Target, a DUF4304 domain-containing protein from an unclassified Mesorhizobium: MSMDKKELTYLLNDELSRYGFRKKSTTWYRDLQESLQVVDLQKSNFSNLFYANICCVPGGMSVDGLPTPKENKCPIRIRLDSAFPKNKIEIQKALDLDSKEITDDDRATMISIFLRELILPFLENLKDLKNIKHSIESGLLDNGMVYVSAKKFLGISI

Starting antibody Fv, numbered sequentially along each chain: VH: EVKLVESGGGLVKPGGSLKLSCAASGFTVSSYRMSWVRQTADKRLEWVASITRSGIISYSGSVKGRFTISRDIARNILYLQMSSLRSEDTAMYYCARGDIDYFALDYWGQGTLVTVSA VL: DVVVTQTPLSLPVSLGDQASISCRSSQSAQYPLLSVLLEWYLQKPGQSPKLLIYKASNRASGVPDRFSGSGSGTDFTLKISRVEAEDLGVYYCFQNLMSPRTFGGGTKLEIK

Modelled complex:
Amino acid sequence: MSMDKKELTYLLNDELSRYGFRKKSTTWYRDLQESLQVVDLQKSNFSNLFYANICCVPGGMSVDGLPTPKENKCPIRIRLDSAFPKNKIEIQKALDLDSKEITDDDRATMISIFLRELILPFLENLKDLKNIKHSIESGLLDNGMVYVSAKKFLGISI
Amino acid sequence: EVKLVESGGGLVKPGGSLKLSCAASGFTVSSYRMSWVRQTADKRLEWVASITRSGIISYSGSVKGRFTISRDIARNILYLQMSSLRSEDTAMYYCARGDIDYFALDYWGQGTLVTVSA
Amino acid sequence: DVVVTQTPLSLPVSLGDQASISCRSSQSAQYPLLSVLLEWYLQKPGQSPKLLIYKASNRASGVPDRFSGSGSGTDFTLKISRVEAEDLGVYYCFQNLMSPRTFGGGTKLEIK
């Protein structure tokens, strides 16, 4: 039986919950006080290809007054495969439920490795206001989206 | 103390069935990837089957369709239901725990011997 | 299936010698720039296999520092800097990245 969206979501939740994330639909939140961290699973319009989005809200910023804002409202966000272009093929393969190239067991192993070696270390660079500012200034988020409001909040020259 | 104890091995004729059990203590089986690994008389090791924390199951090609891995979380037992047994299934069957982080087989039981012979 | 080939099949040594065992995987045991899921196990006579090395080079808990692992991609090596009697047995490498997971054929470390 091929993995579906429900099973992929369960697999991600099994891993992310071990690291302090809590799920709301297909979006995971971890509040480190100076950083609200977000991981989001987004389905392609045309297939069972999914994207993993990494987001954060700097502590003290409000996003519509919500404690768990939607991914597309987060002032800092980047797609996992844009953050790690050298692993783009493997990331897309792991998140492509139409792919016949890998087994569900392979997918589970890939997701575990990517979480531990790509997603979580990337989020460590966004763990507090100082690290968020450094990460923006150093170009870590250049392939993603950083709102002017987040730059102003962090005191970054525009 | 982490401990794994296999049982249920024995002598069976080709085409027969056996159900192996692996009783775990010192940890919860549903918290780890659990595997069956077998060793033939020539000392070769073969991975047989695994079940992940989330319940994703995989089999080697040699046993797929004939063997079923399962677990009883309440009793903390891993099972291997073997059907349509063949002489090449003769082996010592080990239960092994996969480490949380990278799934290395960090604990093994003592094994239970399965012999398939006419 | 990923084929894992060990050499040599038998490795006779004197106590105190350095020993070296090779493992080659027909496909990479790692994704680009990420950790290698390649392990080494030792099975002493009459015992179950025990984990020695994980991620190609990390010693498992309680494993002496005379054991070292190295390699990446498809080629891996286990070295024992000074063989002791307790090190005798059969060594297996295991690629744990792709299903089906596959063991090497084993290397018997034995006294000359």
């Amino acid at each position: 039986m091929s993995m579906d969206k429900k099973e992929l979501t369960y697999l991600l939740n099994d891993e992310l919950s071990r690291y302090g994330f809590r799920k709301k639909s297909t979006t995971w939140y971890r509040d480190l006080q100076e950083s609200l961290q977000v991981v989001d699973l987004q389905k392609s319009n045309f297939s069972n290809l999914f994207y993993a989005n990494i987001c954060c809200v700097p502590g003290g910023m409000s996003v519509d007054g919500l404690p768990t804002p939607k991914e597309n409202k987060c002032p800092i966000r980047i797609r996992l495969d844009s953050a790690f272009p050298k692993n783009k093929i493997e990331i897309q393969k792991a998140l492509d439920l139409d792919s016949k190239e890998i087994t569900d067991d392979d997918r589970a192993t890939m997701i575990s490795i990517f979480l531990r070696e790509l997603i979580l270390p990337f989020l460590e660079n966004l763990k507090d206001l100082k690290n968020i500012k450094h990460s923006i200034e150093s170009g870590l988020l250049d392939n993603g989206m950083v709102y002017v409001s987040a730059k102003k909040f962090l005191g970054i020259s525009i | 103390e982490v401990k794994l104890v296999e049982s249920g091995g024995g002598l069976v004729k080709p085409g027969g069935s056996l159900k192996l059990s692996c009783a775990a203590s010192g940890f919860t089986v549903s918290s780890y990837r659990m595997s069956w690994v077998r060793q033939t008389a020539d000392k070769r090791l073969e991975w047989v089957a695994s079940i992940t924390r989330s319940g994703i199951i995989s089999y080697s090609g040699s046993v797929k369709g004939r063997f079923t891995i399962s677990r009883d979380i309440a009793r903390n037992i891993l099972y291997l239901q073997m059907s349509s047994l063949r002489s090449e299934d003769t082996a010592m069957y080990y239960c092994a725990r996969g480490d949380i982080d990278y799934f290395a087989l960090d604990y093994w039981g003592q094994g239970t011997l399965v012999t398939v012979s006419a | 299936d990923v084929v894992v080939t060990q050499t040599p099949l038998s490795l006779p040594v004197s106590l105190g010698d350095q020993a070296s065992i090779s493992c080659r995987s027909s496909q990479s045991a790692q994704y680009p720039l990420l950790s290698v899921l390649l392990e080494w196990y030792l099975q002493k006579p009459g015992q179950s296999p025990k984990l020695l090395i994980y991620k190609a080079s990390n010693r498992a808990s309680g494993v002496p520092d005379r054991f070292s692992g190295s390699g990446s991609g498809t080629d891996f090596t286990l070295k024992i800097s000074r063989v002791e009697a307790e090190d005798l047995g059969v060594y297996y490498c295991f690629q744990n990245l792709m299903s089906p997971r596959t063991f090497g054929g084993g290397t018997k470390l034995e006294i000359k």

All structures and changes in binding here are computed, not measured.

## Light-chain S99T

Light-chain S99T, in CDR-L3, is predicted to enhance affinity. The serine offers only a backbone hydrogen bond to target Asp106. Threonine keeps it, adds hydrogen bonds to target Thr103 and Asp106, and packs against Asp105. Its extra methyl probably helps seat the hydroxyl on this polar patch. This mutant becomes the parent.

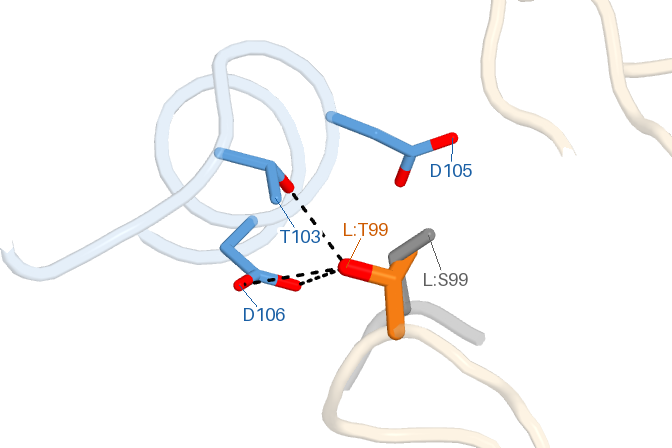
Light-chain S99T beside target Thr103, Asp105 and Asp106, with the old side chain gray, the new one orange and the target's residues blue. These views use one predicted model apiece and draw its polar contacts as dashes; some don't hold up in repeat predictions, and the text doesn't count them.

## Light-chain L37T

The computed outcome of light-chain L37T is a loss of binding. Leucine in CDR-L1 rests against target Ile113, which the shorter, more polar threonine hardly reaches. Losing that hydrophobic contact is the likely cost, and Leu37 stays.

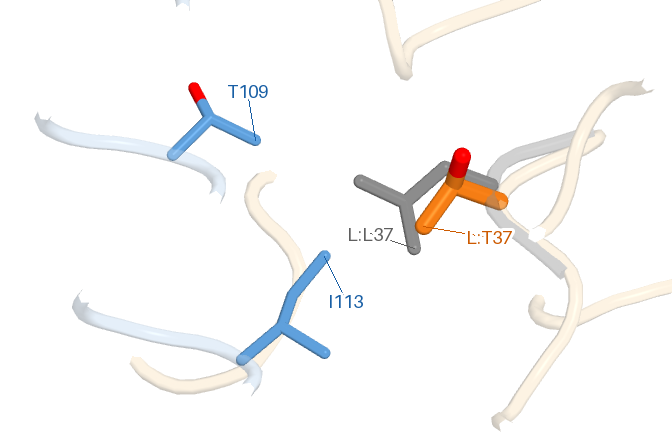
Light-chain L37T near target Thr109 and Ile113.

## Heavy-chain I56K

Heavy-chain I56K is modelled as a far weaker binder than the parent. Isoleucine in CDR-H2 packs against target Asp104 and Asp105. Lysine gains a salt bridge to target Glu7 but leaves Asp105, suggesting that close packing is worth more here than a flexible ion pair.

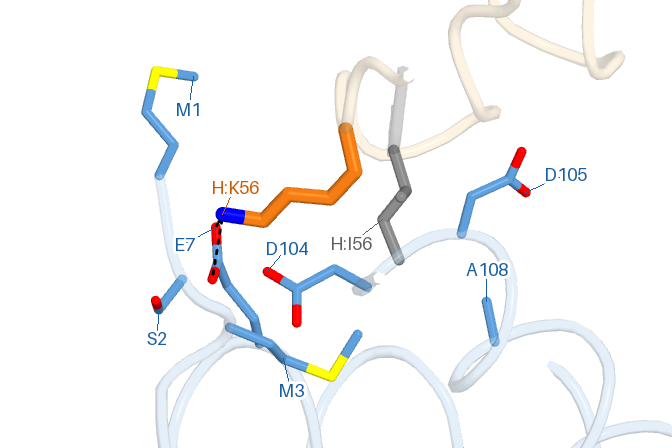
Heavy-chain I56K with target Glu7, Asp104 and Asp105.

## Heavy-chain S50I, D101N; light-chain S35D

Heavy-chain S50I and D101N with light-chain S35D are predicted to lower affinity sharply. Heavy-chain position 50 remains peripheral, and Asn101 hydrogen-bonds to target Arg18. Light-chain Asp35 puts a negative charge beside target Glu117, which loses its contacts with heavy-chain Tyr102. Repulsion is plausible, though no edit is isolated.

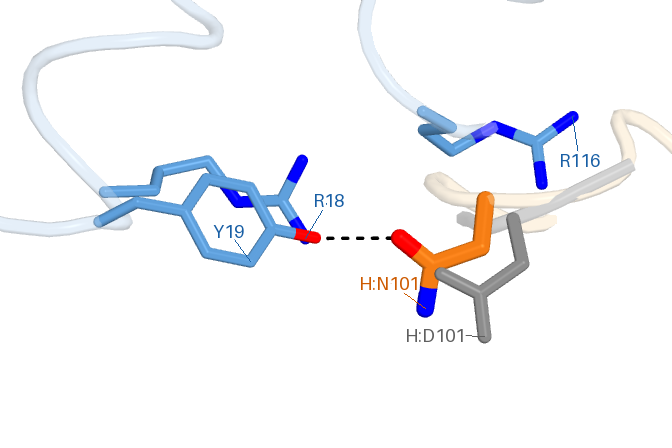
Heavy-chain D101N with target Arg18, Tyr19 and Arg116.

## Heavy-chain I100M; light-chain P32M, L97I

Heavy-chain I100M with light-chain P32M and L97I brings a predicted loss of binding. Heavy-chain Met100 adds packing against target Arg18. Light-chain Met32 trades proline's packing on target Glu90 for a backbone hydrogen bond, and position 97 stays marginal. These contacts do not readily explain the loss.

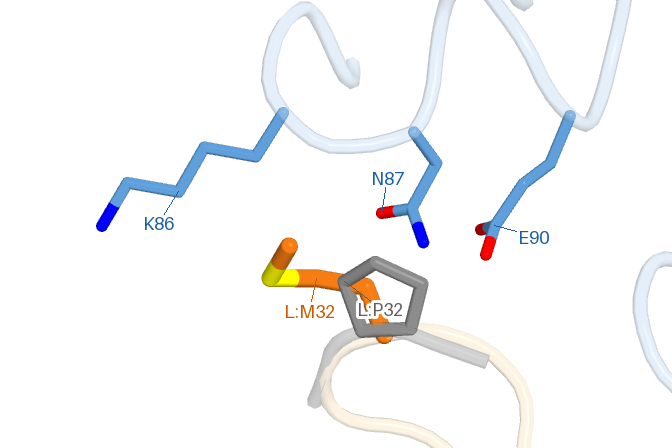
Light-chain P32M with target Lys86, Asn87 and Glu90.

## Light-chain S35N, M98L, R101K

With light-chain S35N, M98L and R101K, the modelled binder is neither stronger nor weaker. Asn35 lets go of target Glu117, while Leu98 settles against target Asp106. Lys101 loses arginine's hydrogen bond to target Thr109 but pairs with both Asp105 and Asp106, so keeping the charge may suffice. The parent is unchanged.

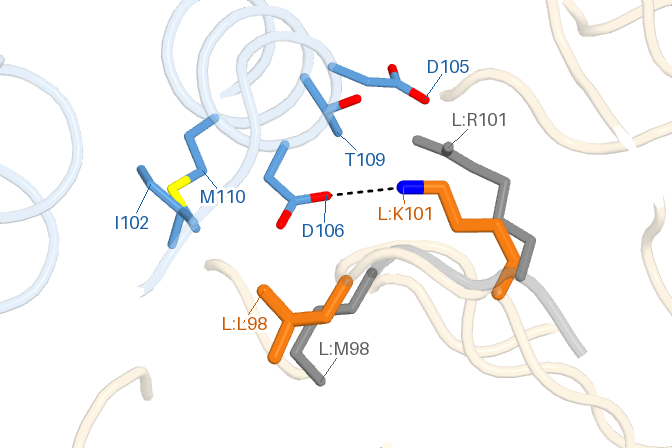
Light-chain R101K and M98L with target Asp105, Asp106 and Thr109.

## Light-chain R101Q

Light-chain R101Q is predicted to lower affinity greatly. Glutamine can hydrogen-bond to target Asp105, but arginine's salt bridge there and its bond to target Thr109 disappear. Taken with the tolerated lysine, this argues that the acidic patch needs a positive charge at this CDR-L3 position.

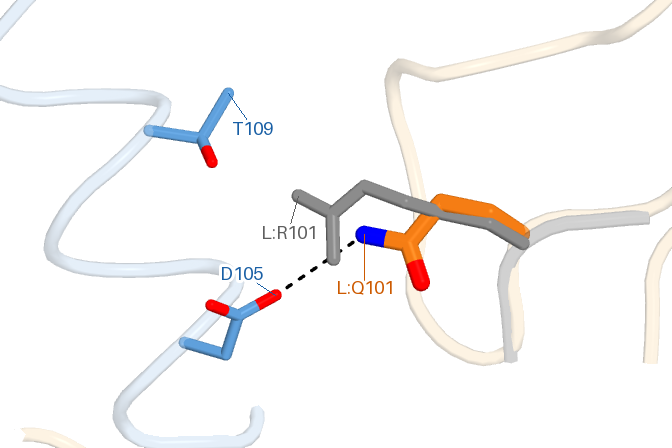
Light-chain R101Q with target Asp105 and Thr109.

## Heavy-chain R33P, D101R; light-chain L33I

The computed result of heavy-chain R33P and D101R with light-chain L33I is a large loss of binding. Proline in CDR-H1 gives up arginine's bonds to target Asp105 and Thr109. The new heavy-chain arginine keeps the backbone bond to target Arg116 but brings like charge toward it, and light-chain Ile33 leaves target Lys86. Any of these could contribute.

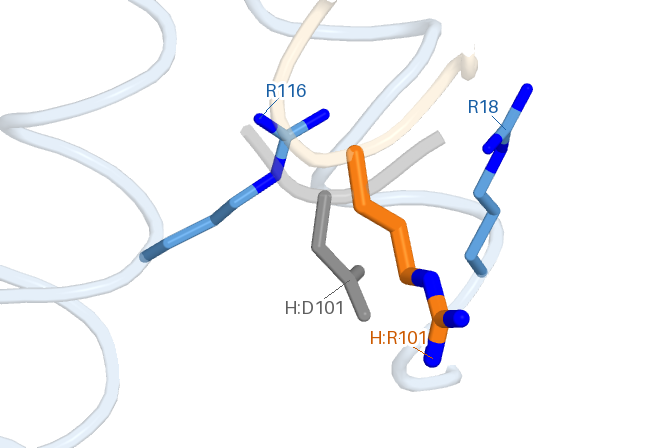
Heavy-chain D101R with target Arg18 and Arg116.

## Heavy-chain R33L; light-chain Y31F, S35G

The mutant carrying heavy-chain R33L and light-chain Y31F and S35G is modelled as much weaker. Heavy-chain position 33 again loses target Asp105 and Thr109. Light-chain Phe31 shifts from target Ile113 toward Lys93, and Gly35 drops serine's bonds to target Glu117. Two parts of the interface suffer together, so the blame cannot be assigned.

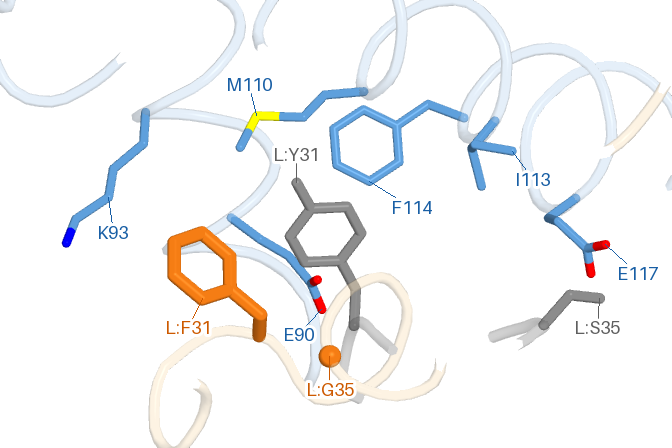
Light-chain Y31F and S35G with target Glu90, Lys93, Met110, Ile113 and Glu117.

## Heavy-chain R33Y, S50E, S54R

Heavy-chain R33Y, S50E and S54R are predicted to preserve affinity. Tyr33 only grazes the arginine's former partners, and Glu50 crowds the like-charged target Asp105. Arg54, however, forms salt bridges with target Glu7 and Asp14, taking the latter from heavy-chain Arg53. Gains may be offsetting losses, so Arg33 appears replaceable in this setting. None is carried forward.

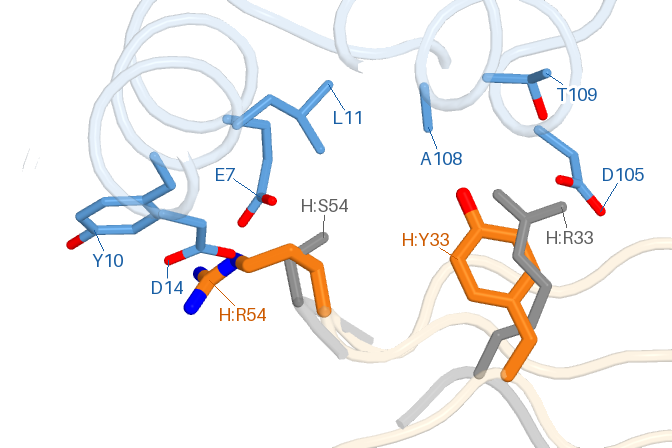
Heavy-chain S54R and R33Y with target Glu7, Tyr10, Asp14, Asp105 and Thr109.

## Heavy-chain I100W; light-chain L33F, L34K

Heavy-chain I100W with light-chain L33F and L34K gives a large predicted loss of binding. Heavy-chain Trp100 spreads over target Arg18, Tyr19 and Arg116. Light-chain Lys34 abandons leucine's seat on target Ile113, Phe114 and Leu118, which light-chain Phe33 partly takes over. A charge probably suits that hydrophobic surface poorly, though it is not tested alone.

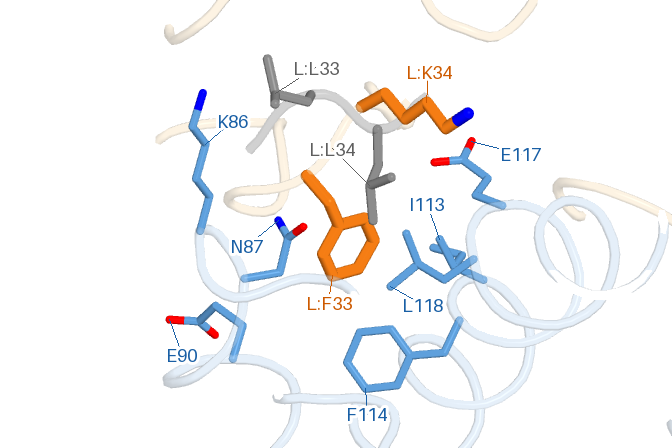
Light-chain L33F and L34K with target Ile113, Phe114, Glu117 and Leu118.

## Light-chain P32S

Light-chain P32S is modelled as binding about as well as the parent. Serine replaces proline's packing on target Glu90 with hydrogen bonds and still reaches target Asn87. The ring seems dispensable, but the edit is not kept.

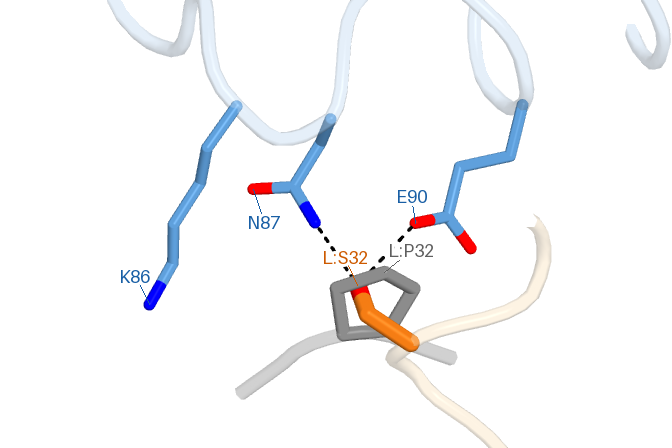
Light-chain P32S with target Lys86, Asn87 and Glu90.

## Heavy-chain S54K; light-chain L33D, L34F

Heavy-chain S54K with light-chain L33D and L34F is predicted to lower affinity steeply. Heavy-chain Lys54 gains a salt bridge to target Asp14. Light-chain Asp33 makes no lasting contact, and Phe34 keeps target Leu118 but loses Ile113 and Phe114. Disturbing the CDR-L1 leucine pair likely outweighs the new ion pair.

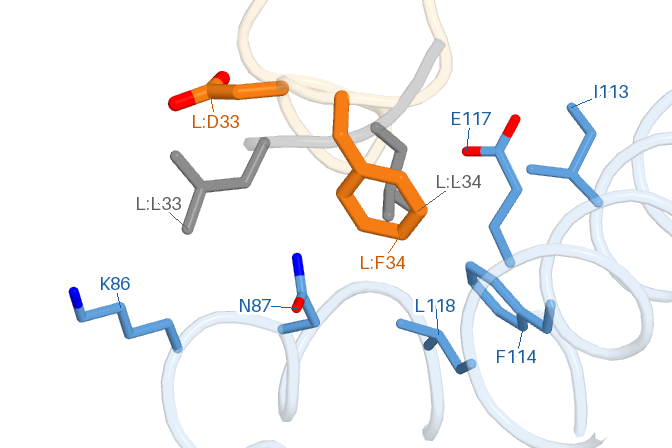
Light-chain L34F and L33D with target Lys86, Ile113, Phe114 and Leu118.

## Light-chain P32V

The computed outcome of light-chain P32V is no real change in binding. Valine retains proline's packing on target Glu90 and backbone bond to Asn87, and adds a backbone bond to Glu90. The position again looks tolerant, and the parent stands.

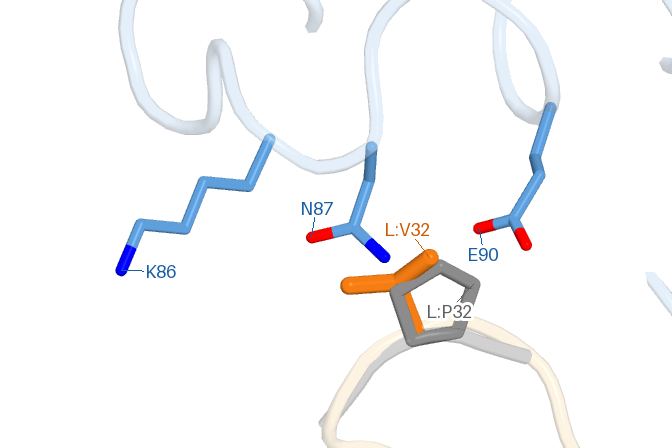
Light-chain P32V with target Lys86, Asn87 and Glu90.

## Heavy-chain S54N; light-chain Q30E, P32V

Combining heavy-chain S54N with light-chain Q30E and P32V yields a stronger predicted binder. Heavy-chain Asn54 packs on target Tyr10 as serine does. Light-chain Glu30, where glutamine has no stable contact, packs on target Ile89 and pairs with Lys93, despite the nearby target Glu101. Light-chain Val32 bonds to target Glu90 through its backbone, and Leu34 shifts from target Leu118 toward Glu90 and Met110.

Since P32V alone is neutral, the new salt bridge is an attractive explanation, but an unproven one. All three edits enter the parent.

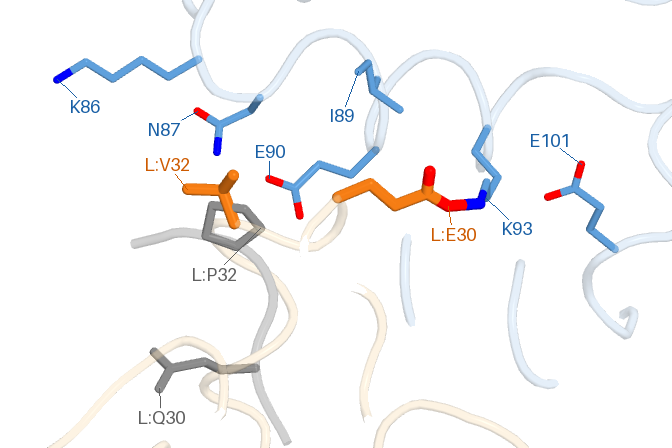
Light-chain P32V and Q30E with target Ile89, Glu90, Lys93 and Glu101.

## Heavy-chain R53H, N54V; light-chain L37W

Heavy-chain R53H and N54V with light-chain L37W are predicted to lower affinity markedly. Heavy-chain His53 reduces the salt bridge with target Asp14 to a hydrogen bond, while Val54 packs on target Tyr10 and Asp14. Light-chain Trp37 still meets target Ile113, but heavy-chain Tyr102 no longer does. Lost charge and added bulk are both suspects.

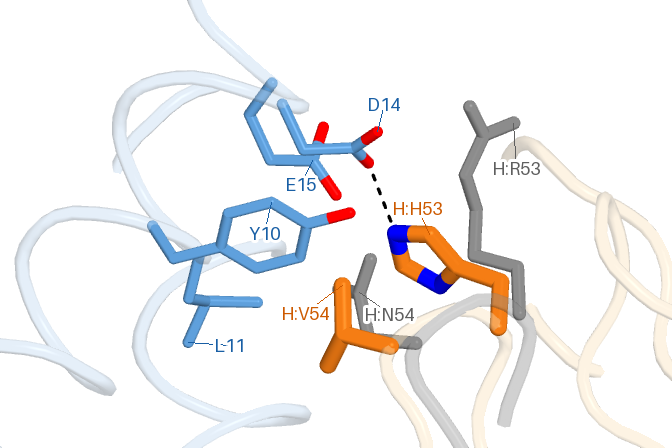
Heavy-chain N54V and R53H with target Tyr10 and Asp14.

## Light-chain L34Y

Light-chain L34Y results in a computed loss of binding. The parent's leucine nestles among target Glu90, Met110, Ile113 and Phe114, whereas tyrosine merely brushes Glu90. The rigid ring apparently fits this site poorly, and Leu34 stays.

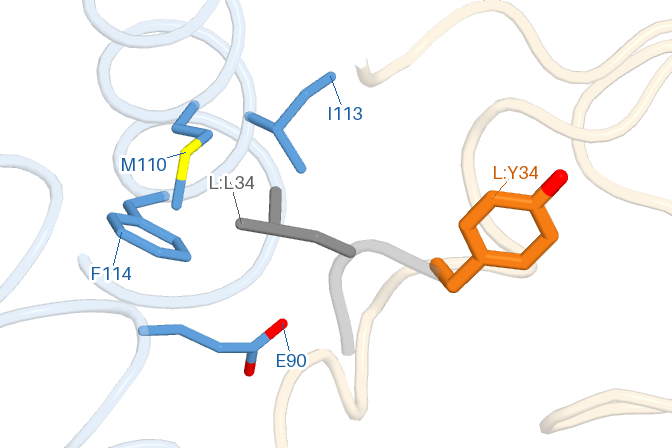
Light-chain L34Y with target Glu90, Met110, Ile113 and Phe114.

## What the predictions favor

The best design carries heavy-chain S54N and light-chain Q30E, P32V and S99T, and is predicted to bind far better than the start: VH: EVKLVESGGGLVKPGGSLKLSCAASGFTVSSYRMSWVRQTADKRLEWVASITRNGIISYSGSVKGRFTISRDIARNILYLQMSSLRSEDTAMYYCARGDIDYFALDYWGQGTLVTVSA VL: DVVVTQTPLSLPVSLGDQASISCRSSQSAEYVLLSVLLEWYLQKPGQSPKLLIYKASNRASGVPDRFSGSGSGTDFTLKISRVEAEDLGVYYCFQNLMTPRTFGGGTKLEIK

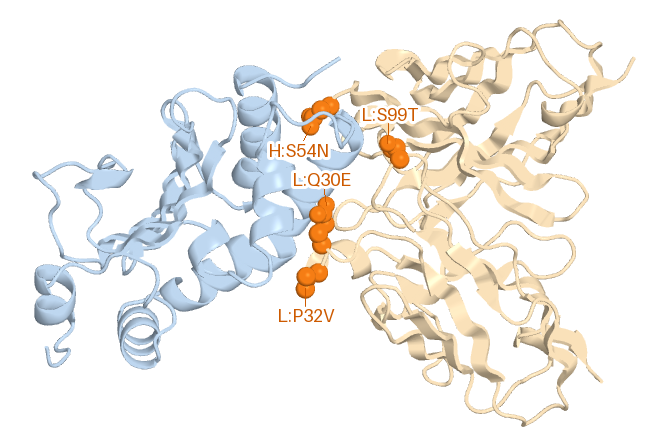
The final complex, with the target pale blue, the binder pale orange and side chains that differ from the start as orange spheres.

Around target Asp105 and Asp106, the predictions favor a positive charge at light-chain 101, threonine at light-chain 99 and isoleucine packing at heavy-chain 56. Arginine at heavy-chain 33 also serves this patch, though one combination tolerates its loss.

The hydrophobic face formed by target Met110, Ile113, Phe114 and Leu118 favors leucines at light-chain 33, 34 and 37. At the edges, the best model matches charges: light-chain Glu30 with target Lys93, heavy-chain Arg53 with target Asp14, and heavy-chain Asp101 with target Arg18 and Arg116. Light-chain 32 accepts proline, serine or valine.

The clearest things to avoid are neutralizing light-chain 101, shortening light-chain Leu37, putting an aromatic ring at light-chain 34 and trading heavy-chain Ile56 for lysine. An added salt bridge is not expected to pay for lost packing by default.